Minibinder design against ribosomal protein S18-alanine N-acetyltransferase

The target was ribosomal protein S18-alanine N-acetyltransferase from Eubacteriales, and the binder was an 87-residue miniprotein. All structures and binding changes described here were computed, and none was measured.

Target sequence: MFAVREIQEGQLEEMAELEQVVFRDPWSLRSLEETFAQDQTLILGAWEEERLVGYLILYHVLEEGEIARIASAPGVRRKGVGSHLFSGLEERCKKKGIQRLLLEVREGNEPARCFYRRQGFQEDGKRRGFYREPAEDAVLMSKDLPVRSAPDHNGK

Starting binder sequence: MIKEKYLLFEPHEDGSATLTLKRSEKEEEDSEEEYEALKKWVKIRRRLRKEIINYRMIYKPNKLELHFGPDVDPDEVEKIIEEILNE

This is the structural model for those sequences.
């Protein structure tokens, strides 16, 4: 149903449009462009035919990745866009040697917390007062990824 | 304040603080010194999460930053960083 691919530069405006629809505090196009240009960033999109309907932004350092953003269009929430994004993410994490995913989520965002638990994340604790407008605790979550051998023929 | 080639911890006058991981130019990013700093960064971040210390991560060209608000004691953060640097 959904195709998952890495976002290209020409698709950042469409991402910015989704940001406006999904988030109360959206990232600007300029912020997305700066994020896209970094070599420690992986940005995946999910497409229904030719329409971008979801995306995920991962920052990574060595074996750890932090999911900075994940979004899906309101009209496709129950069609498994998030699960497709995570499947594509884990495939690419395996190739990059990323072994652990980290995220934070508002304590009151039960749908997202439920979704992350279904994806295999565990709750590790809370950061008090982490979010603003409104003030709210963050729940810290992590997922260990299956360990695979490092790319031994690609050690460059 | 902690000042190394690739890691800088900088408390600020308003009570906030920043931990910066400097990245070299792309062509030289495989230096042994930079790789060791990346390992320390990962250990520091794991320790901060374990101790539930609030920070916000900011990704910028050629550097990564952890921003600590005034509600976080910079001496506690500095102690954690020093312990890991001295391992």
């Amino acid at each position: 149903m959904f195709a998952v691919r890495e976002i290209q530069e020409g698709q950042l405006e469409e991402m910015a449009e989704l940001e406006q629809v999904v988030f109360r505090d959206p990232w600007s196009l300029r912020s997305l462009e700066e994020t896209f240009a970094q070599d420690q960033t992986l940005i995946l999109g999910a497409w229904e035919e030719e329409r971008l309907v979801g995306y995920l932004i991962l920052y990574h350092v060595l074996e750890e990745g932090e999911i900075a953003r994940i979004a899906s269009a309101p009209g496709v929430r129950r069609k498994g866009v998030g699960s497709h994004l995570f499947s594509g993410l884990e495939e690419r994490c395996k190739k990059k040697g990323i072994q652990r995913l980290l995220l934070e989520v508002r304590e009151g965002n039960e749908p997202a917390r439920c979704f992350y638990r279904r994806q295999g994340f565990q709750e590790d604790g809370k950061r008090r007062g982490f979010y603003r407008e409104p003030a709210e605790d963050a729940v810290l979550m992590s997922k260990d990824l299956p360990v695979r051998s490092a790319p031994d023929h690609n050690g460059k | 304040m902690i000042k190394e080639k690739y890691l800088l911890f900088e408390p600020h006058e308003d009570g906030s603080a920043t931990l910066t991981l400097k990245r070299s130019e792309k062509e030289e990013e495989d230096s042994e010194e930079e790789y060791e700093a990346l390992k320390k960064w990962v250990k520091i971040r794991r320790r901060l999460r374990k101790e539930i210390i609030n920070y916000r991560m900011i990704y910028k060209p050629n550097k990564l930053e952890l921003h600590f608000g005034p509600d976080v004691d910079p001496d506690e953060v500095e102690k954690i960083i020093e312990e890991i640097l001295n391992e």

The target's site ran from loop residues Q38 to Q40, across a strand and turn spanning Y59 to E66, and over the strand residues around L102 and L140 to a stretch from D124 to R132. At the start, the binder's first helix lay against the target's V61, L62 and nearby acidic residues, while the following loop and third strand met the target's R127.

Round 1. The changes were D30→M + I52→L + G69→D, all in binder loops. I52 had rested against the target's R127, while D30 and G69 had no lasting contact. The set was evaluated for its predicted effect on binding, and the call was favorable. L52 settled against the target's G125, D69 formed a salt bridge with its R132, and M30 stayed off the interface. Either new contact could have helped, but their contributions were not separated. All three changes entered the working design.

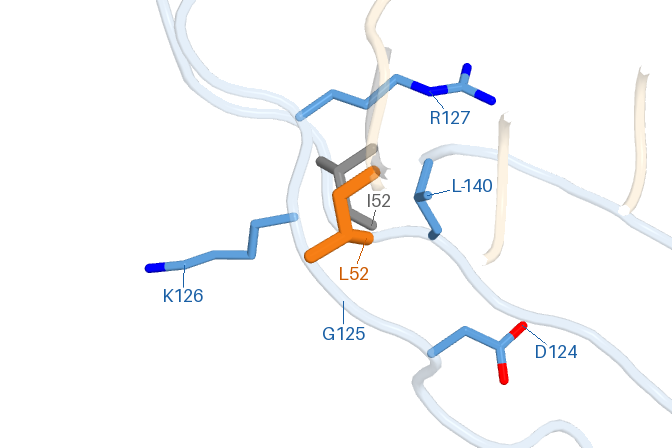
I52→L near the target's G125 and R127, with the old side chain in gray, the new one in orange and target residues in blue. Each close-up shows one of several predicted models, with close polar atoms joined by dashes; the text goes by what most predictions agree on, which may be fewer bonds.

Round 2. V42→F + R46→G altered the first helix. V42 had nestled against the target's V61, L62 and E64, and R46 had paired with E64 while lying near the like-charged R100. The predicted affinity showed a steep decline from the working design, and the pair was dropped. The variant could not be placed reliably on the target. Phenylalanine may have been too bulky, while glycine removed a salt bridge and tends to destabilize helices.

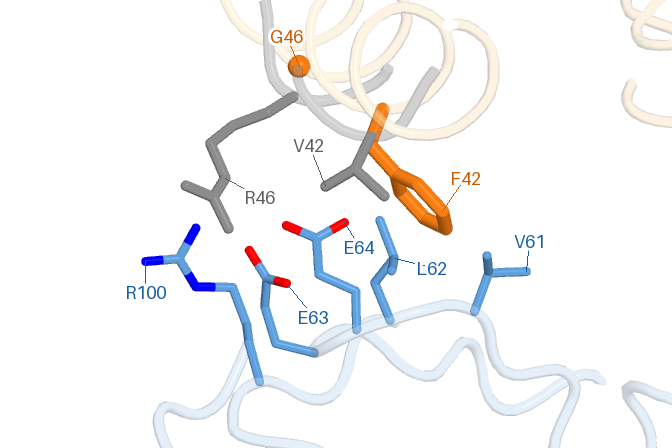
V42→F + R46→G near the target's V61, L62, E63, E64 and R100.

Round 3. R49→W + L52→W + N54→D spanned the helix, loop and third strand. R49 had lain across the target's L102 and L140, paired with D124 and hydrogen-bonded to the backbone of L103 and M141. L52 had touched the target's G125, and N54 its R127 and the R128 backbone. Relative to the working design, the set weakened the predicted association and was not kept. W49 still covered both leucines and hydrogen-bonded to D124, W52 stayed on G125, and D54 stayed on R127. The salt bridge and those backbone bonds were gone, however, which may explain the decline.

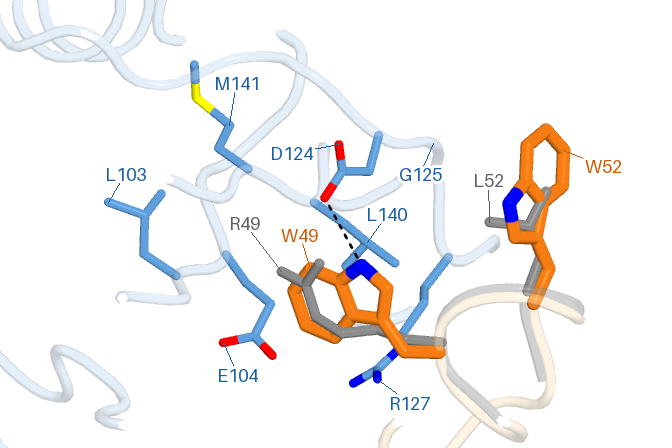
R49→W + L52→W near the target's D124, G125, L140 and M141.

Round 4. L38→Y + R49→K + L52→F replaced the helix leucine lying on the target's V61 and L62, the arginine paired with its D124, and the loop leucine on its G125. With these changes, the binder was expected to bind far worse, and they were discarded. No dependable placement emerged, so the cause was unclear. Lysine retained the charge but lacked arginine's broad hydrogen-bonding head, and either new ring could have crowded the interface.

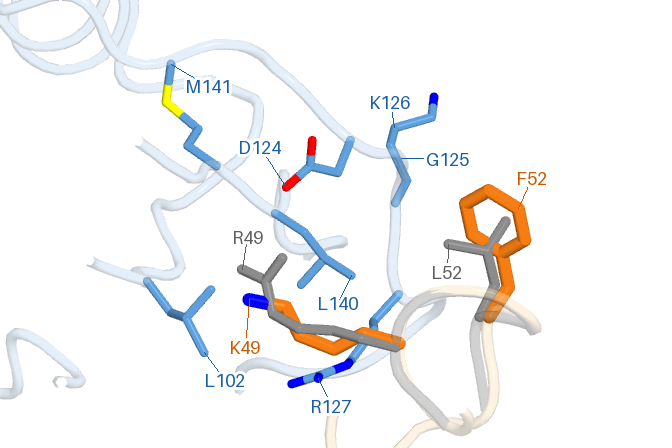
R49→K + L52→F, laid onto the earlier design's pose, near the target's L102, D124, G125 and L140.

Round 5. R45→H changed a helix residue that had formed salt bridges with the target's E64 and E66. Its effect on modelled binding was judged favorable. H45 only grazed E64, E66 and L102, and the binder's K26 slipped from the target's D39. Elsewhere, binder R23 bonded to the target's H60 backbone, the backbone of binder E27 bonded to the target's D39, and binder R49 gained a salt bridge with the target's E104. The shorter side chain perhaps let the binder seat better, outweighing the lost charge pairs. H45 was carried forward.

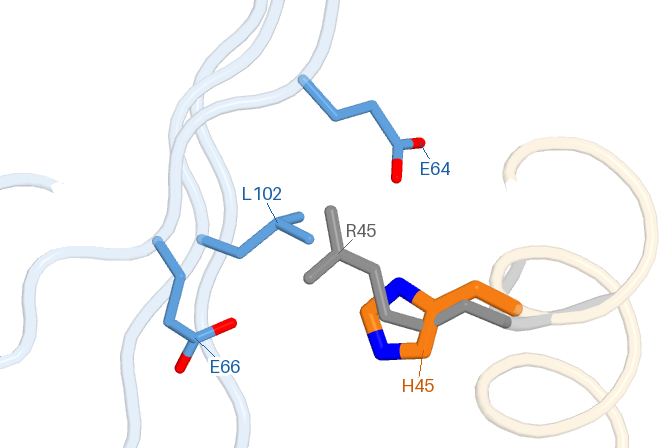
R45→H near the target's E64, E66 and L102.

Round 6. L52→R put a long, charged side chain in place of the loop leucine on the target's G125. Computed affinity declined from the working design, so leucine stayed. R52 merely brushed the target's D124, G125 and K126. Binder R49 lost its bond to the target's M141 backbone, and binder D69 its pairing with the target's R132. The flat surface at a glycine probably suited a compact nonpolar group better than a charge placed near K126.

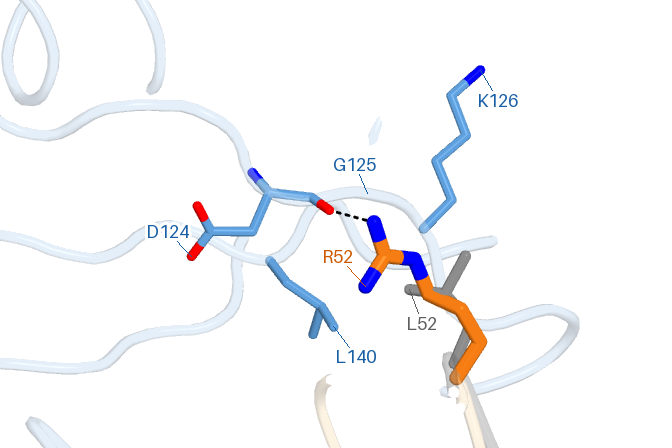
L52→R near the target's D124, G125 and K126.

Round 7. The changes were R23→Q + R49→E + R56→F. Loop residue R23 had touched the target's Q40 and H60 backbone, R49 had bridged its E104 and D124, and strand residue R56 had lain on its F130. The set greatly weakened the predicted association and was rejected. E49 kept only the L140 contact, Q23 scarcely reached Q40, and F56 found no stable partner. Placing a negative charge near E104 and D124 was a likely cause, though all three positions lost contacts.

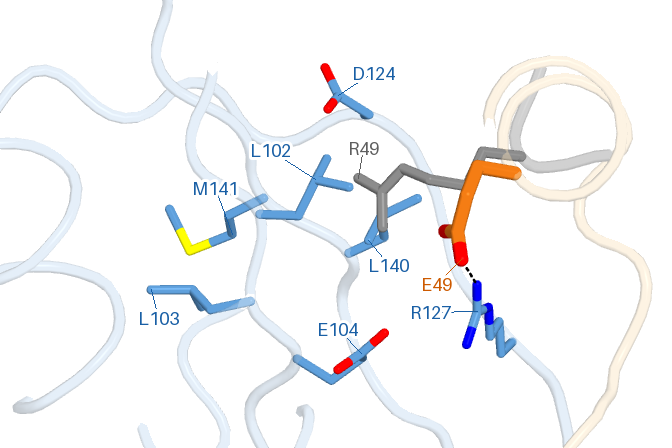
R49→E near the target's L102, E104, D124 and L140.

Round 8. L38→F + R49→Y + L52→I revisited the binder residues facing the target's V61 and L62, its L102, L140 and D124, and its G125, respectively. The variant was expected to bind about equally well, and the working design stood. F38 kept the hydrophobic contacts, while I52 made only glancing ones. Y49 covered L102 and L140 and hydrogen-bonded to D124. Tyrosine thus seemed able to supply much of arginine's mix of nonpolar body and polar tip, without a charge next to the target's R127.

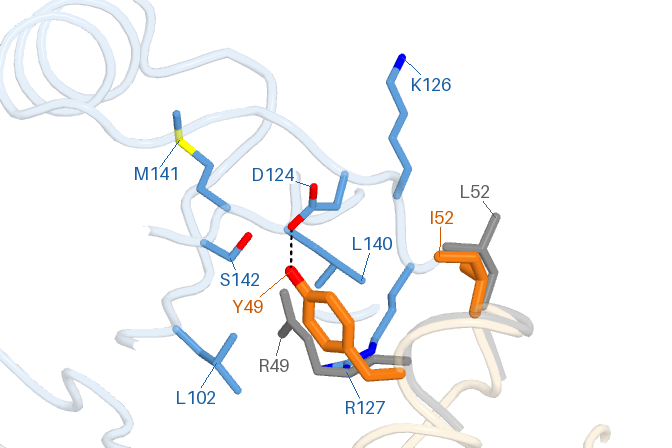
R49→Y + L52→I near the target's L102, D124, K126 and L140.

Round 9. L38→M + H45→V + R49→L all lay in the helix. L38 had covered the target's V61 and L62, H45 had skimmed its E64, E66 and L102, and R49 had joined its leucine patch to E104 and D124. The call on predicted binding was strongly unfavorable, and nothing was retained. M38 preserved its contacts, V45 had no persistent partner, and L49 reached only L102 and L140. Binder L52 also left the target's G125. Hydrophobic contact alone appeared insufficient at position 49, although the other changes may have contributed.

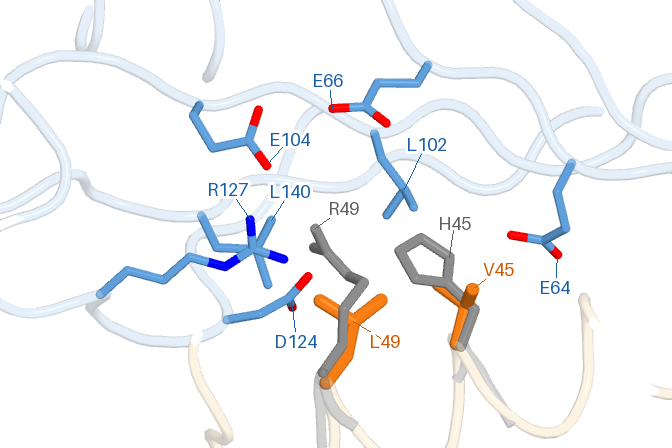
H45→V + R49→L near the target's E64, E66, L102, D124 and L140.

Round 10. L38→A + R49→V + L52→K again changed the residues meeting the target's V61 and L62, its L102, L140 and D124, and its G125. Predicted affinity fell below that of the working design, which was kept. A38 reached only L62, V49 touched D124 and L140 without polar bonds, and K52 just grazed D124. The smaller side chains at 38 and 49 probably left the surface poorly covered, and lysine, like arginine earlier, failed to settle on G125.

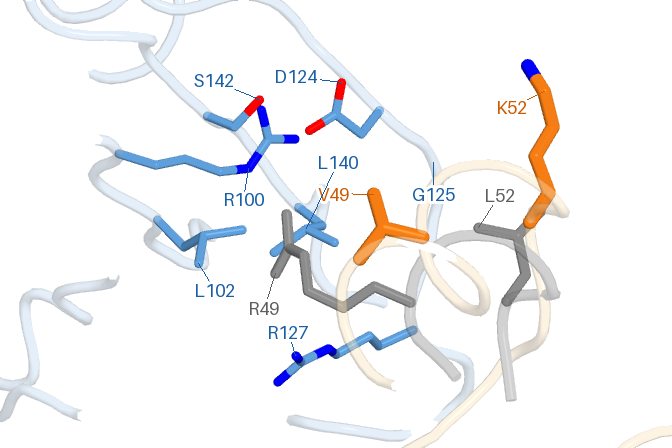
R49→V + L52→K near the target's L102, D124, G125 and L140.

Round 11. K26→N removed the charge from a loop residue in faint contact with the target's D39. This did not appreciably alter the modelled association, and K26 was retained. N26 touched D39 just as lightly, suggesting that the lysine's charge had contributed little.

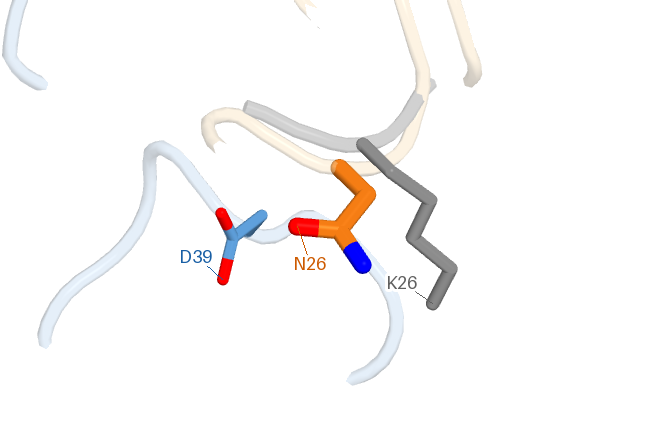
K26→N near the target's D39.

Round 12. K39→L + N54→Y changed a helix residue lying on the target's L62 and a strand residue that touched its R127 and bonded to its R128 backbone. With this pair, the binder was predicted to bind much worse, so it was set aside. L39 still met L62, and Y54 lay against R127 and F130 but made no bond to R128. Binder R23 also lost its bond to the target's H60. The R128 bond had vanished with aspartate in round 3 too, hinting that asparagine's amide mattered, although neither change was tested alone.

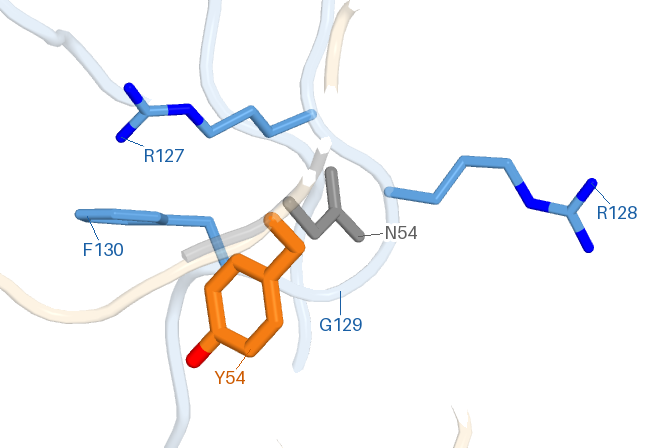
N54→Y near the target's R127, R128 and F130.

Round 13. R23→Q + Y35→I replaced the loop arginine at the target's Q40 and H60 and the helix tyrosine on its L62. The computed effect on binding was unfavorable, and both were dropped. Q23 hardly reached Q40, I35 fell away from L62, and binder E27 lost its backbone bond to the target's D39. Both replacements were probably too short to hold this edge of the interface.

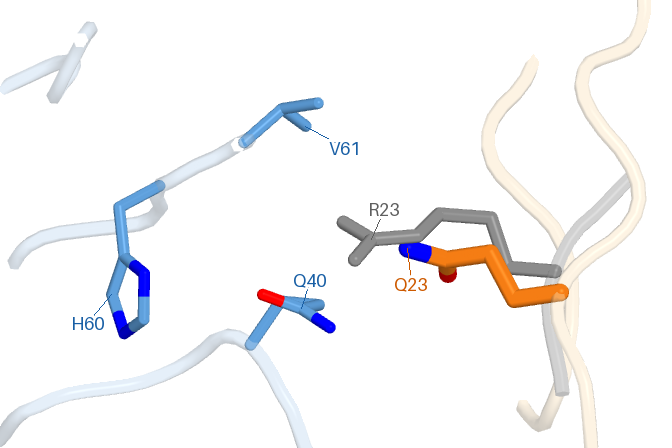
R23→Q near the target's Q40, H60 and V61.

Round 14. I53→L + R56→K changed a loop residue in slight contact with the target's R127 and the strand residue lying on its F130. Predicted affinity improved over the working design, and both changes were adopted. The L53 backbone hydrogen-bonded to R127, and K56 bonded to the F130 backbone while still lying against that residue. Binder N54 shifted from the target's R127 to F130, and binder R49 gave up the target's E104. Leucine, which lacks isoleucine's branch next to the backbone, may have let the loop fit more closely.

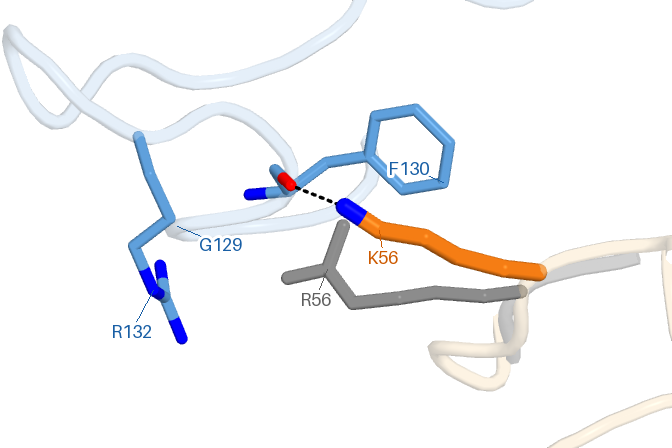
R56→K near the target's G129, F130 and R132.

Round 15. The changes were K39→F + V42→N + Y59→M. In the helix, K39 had touched the target's L62, and V42 its V61, L62 and E64. Binder strand residue Y59 had rested on the target's own Y59. The set left the predicted association essentially unchanged and was not adopted. F39 only skimmed L62, N42 hydrogen-bonded to E63 and the V61 backbone, and M59 spread across Q38, Q40 and Y59. These gains may have been offset by the hydrogen bonds lost at binder R23, E27 and K56.

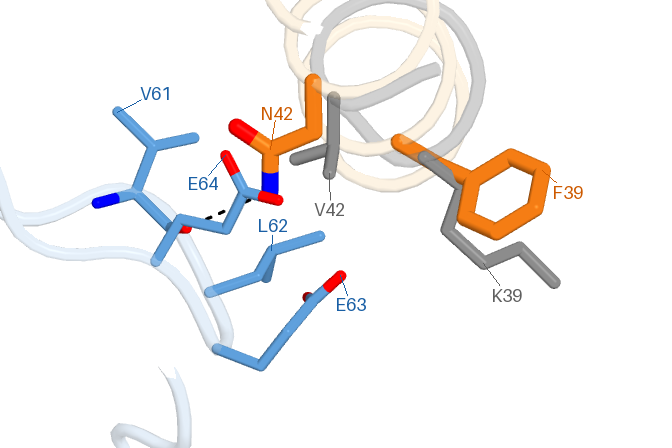
K39→F + V42→N near the target's V61, L62, E63 and E64.

Round 16. L53→F enlarged the loop residue whose backbone bonded to the target's R127. The binder was expected to bind about as well as before, and leucine remained. F53 kept the same bond, which required no side-chain contact and probably explained the tolerance. Binder D69 lost its salt bridge with the target's R132 at no evident cost.

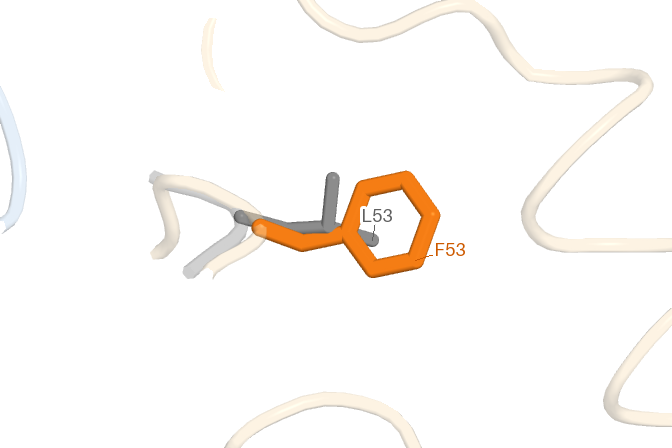
L53→F, with no target residue close enough to be drawn.

Round 17. K56→R restored arginine in place of the lysine that touched the target's F130 and bonded to its backbone. The call on predicted binding was neutral, and K56 stayed. R56 still lay on F130 but lost the hydrogen bond and sat near the like-charged R132. Since this reversal made little difference, the gain in round 14 more likely came from I53→L.

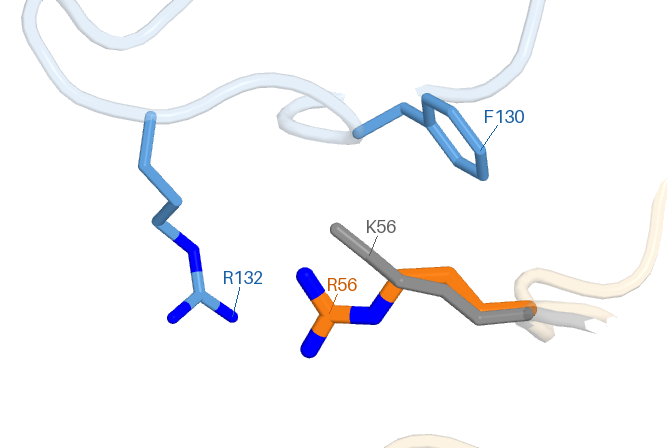
K56→R near the target's F130 and R132.

The best design overall came from round 14 and carried D30→M + R45→H + I52→L + I53→L + R56→K + G69→D. It was predicted to bind far better than the starting binder, with a confidently modelled interface.

Final binder sequence: MIKEKYLLFEPHEDGSATLTLKRSEKEEEMSEEEYEALKKWVKIHRRLRKELLNYKMIYKPNKLELHFDPDVDPDEVEKIIEEILNE

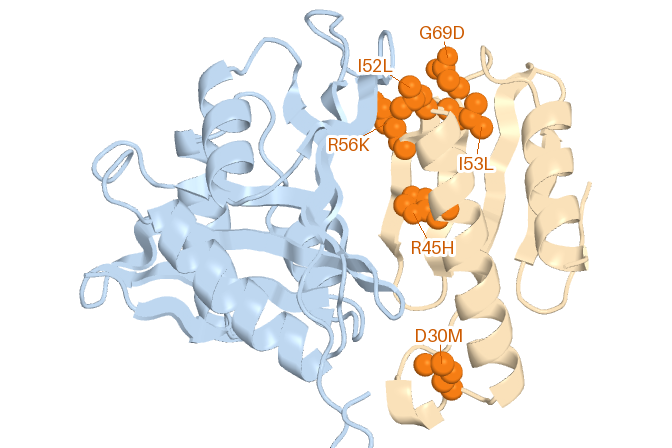
The whole final complex, with the target in pale blue, the binder in pale orange and the side chains that differ from the start as orange spheres.

The predictions favored a binder helix that covered the target's V61 and L62 with Y35, L38, K39, W41 and V42, and paired R46 with the target's E63 and E64. At binder position 49, they favored a long side chain able to cross the target's L102 and L140 and hydrogen-bond to D124. Arginine did this, and tyrosine seemed tolerated. Histidine was preferred to arginine at 45, despite the nearby acidic residues.

Along the target's G125 to F130 stretch, the predictions favored a compact nonpolar residue at binder position 52, leucine over isoleucine at 53, asparagine at 54, and lysine or arginine at 56, with Y55 held against the target's R127 in the final design. At the other edge, they leaned toward keeping the reach of binder R23 and Y35.

The clearest thing to avoid was arginine at 52. On the weaker evidence of combined changes, the predictions also disfavored lysine or large rings at 52; acidic, purely aliphatic, lysine or tryptophan side chains at 49; aspartate or tyrosine at 54; and phenylalanine at 42 together with glycine at 46.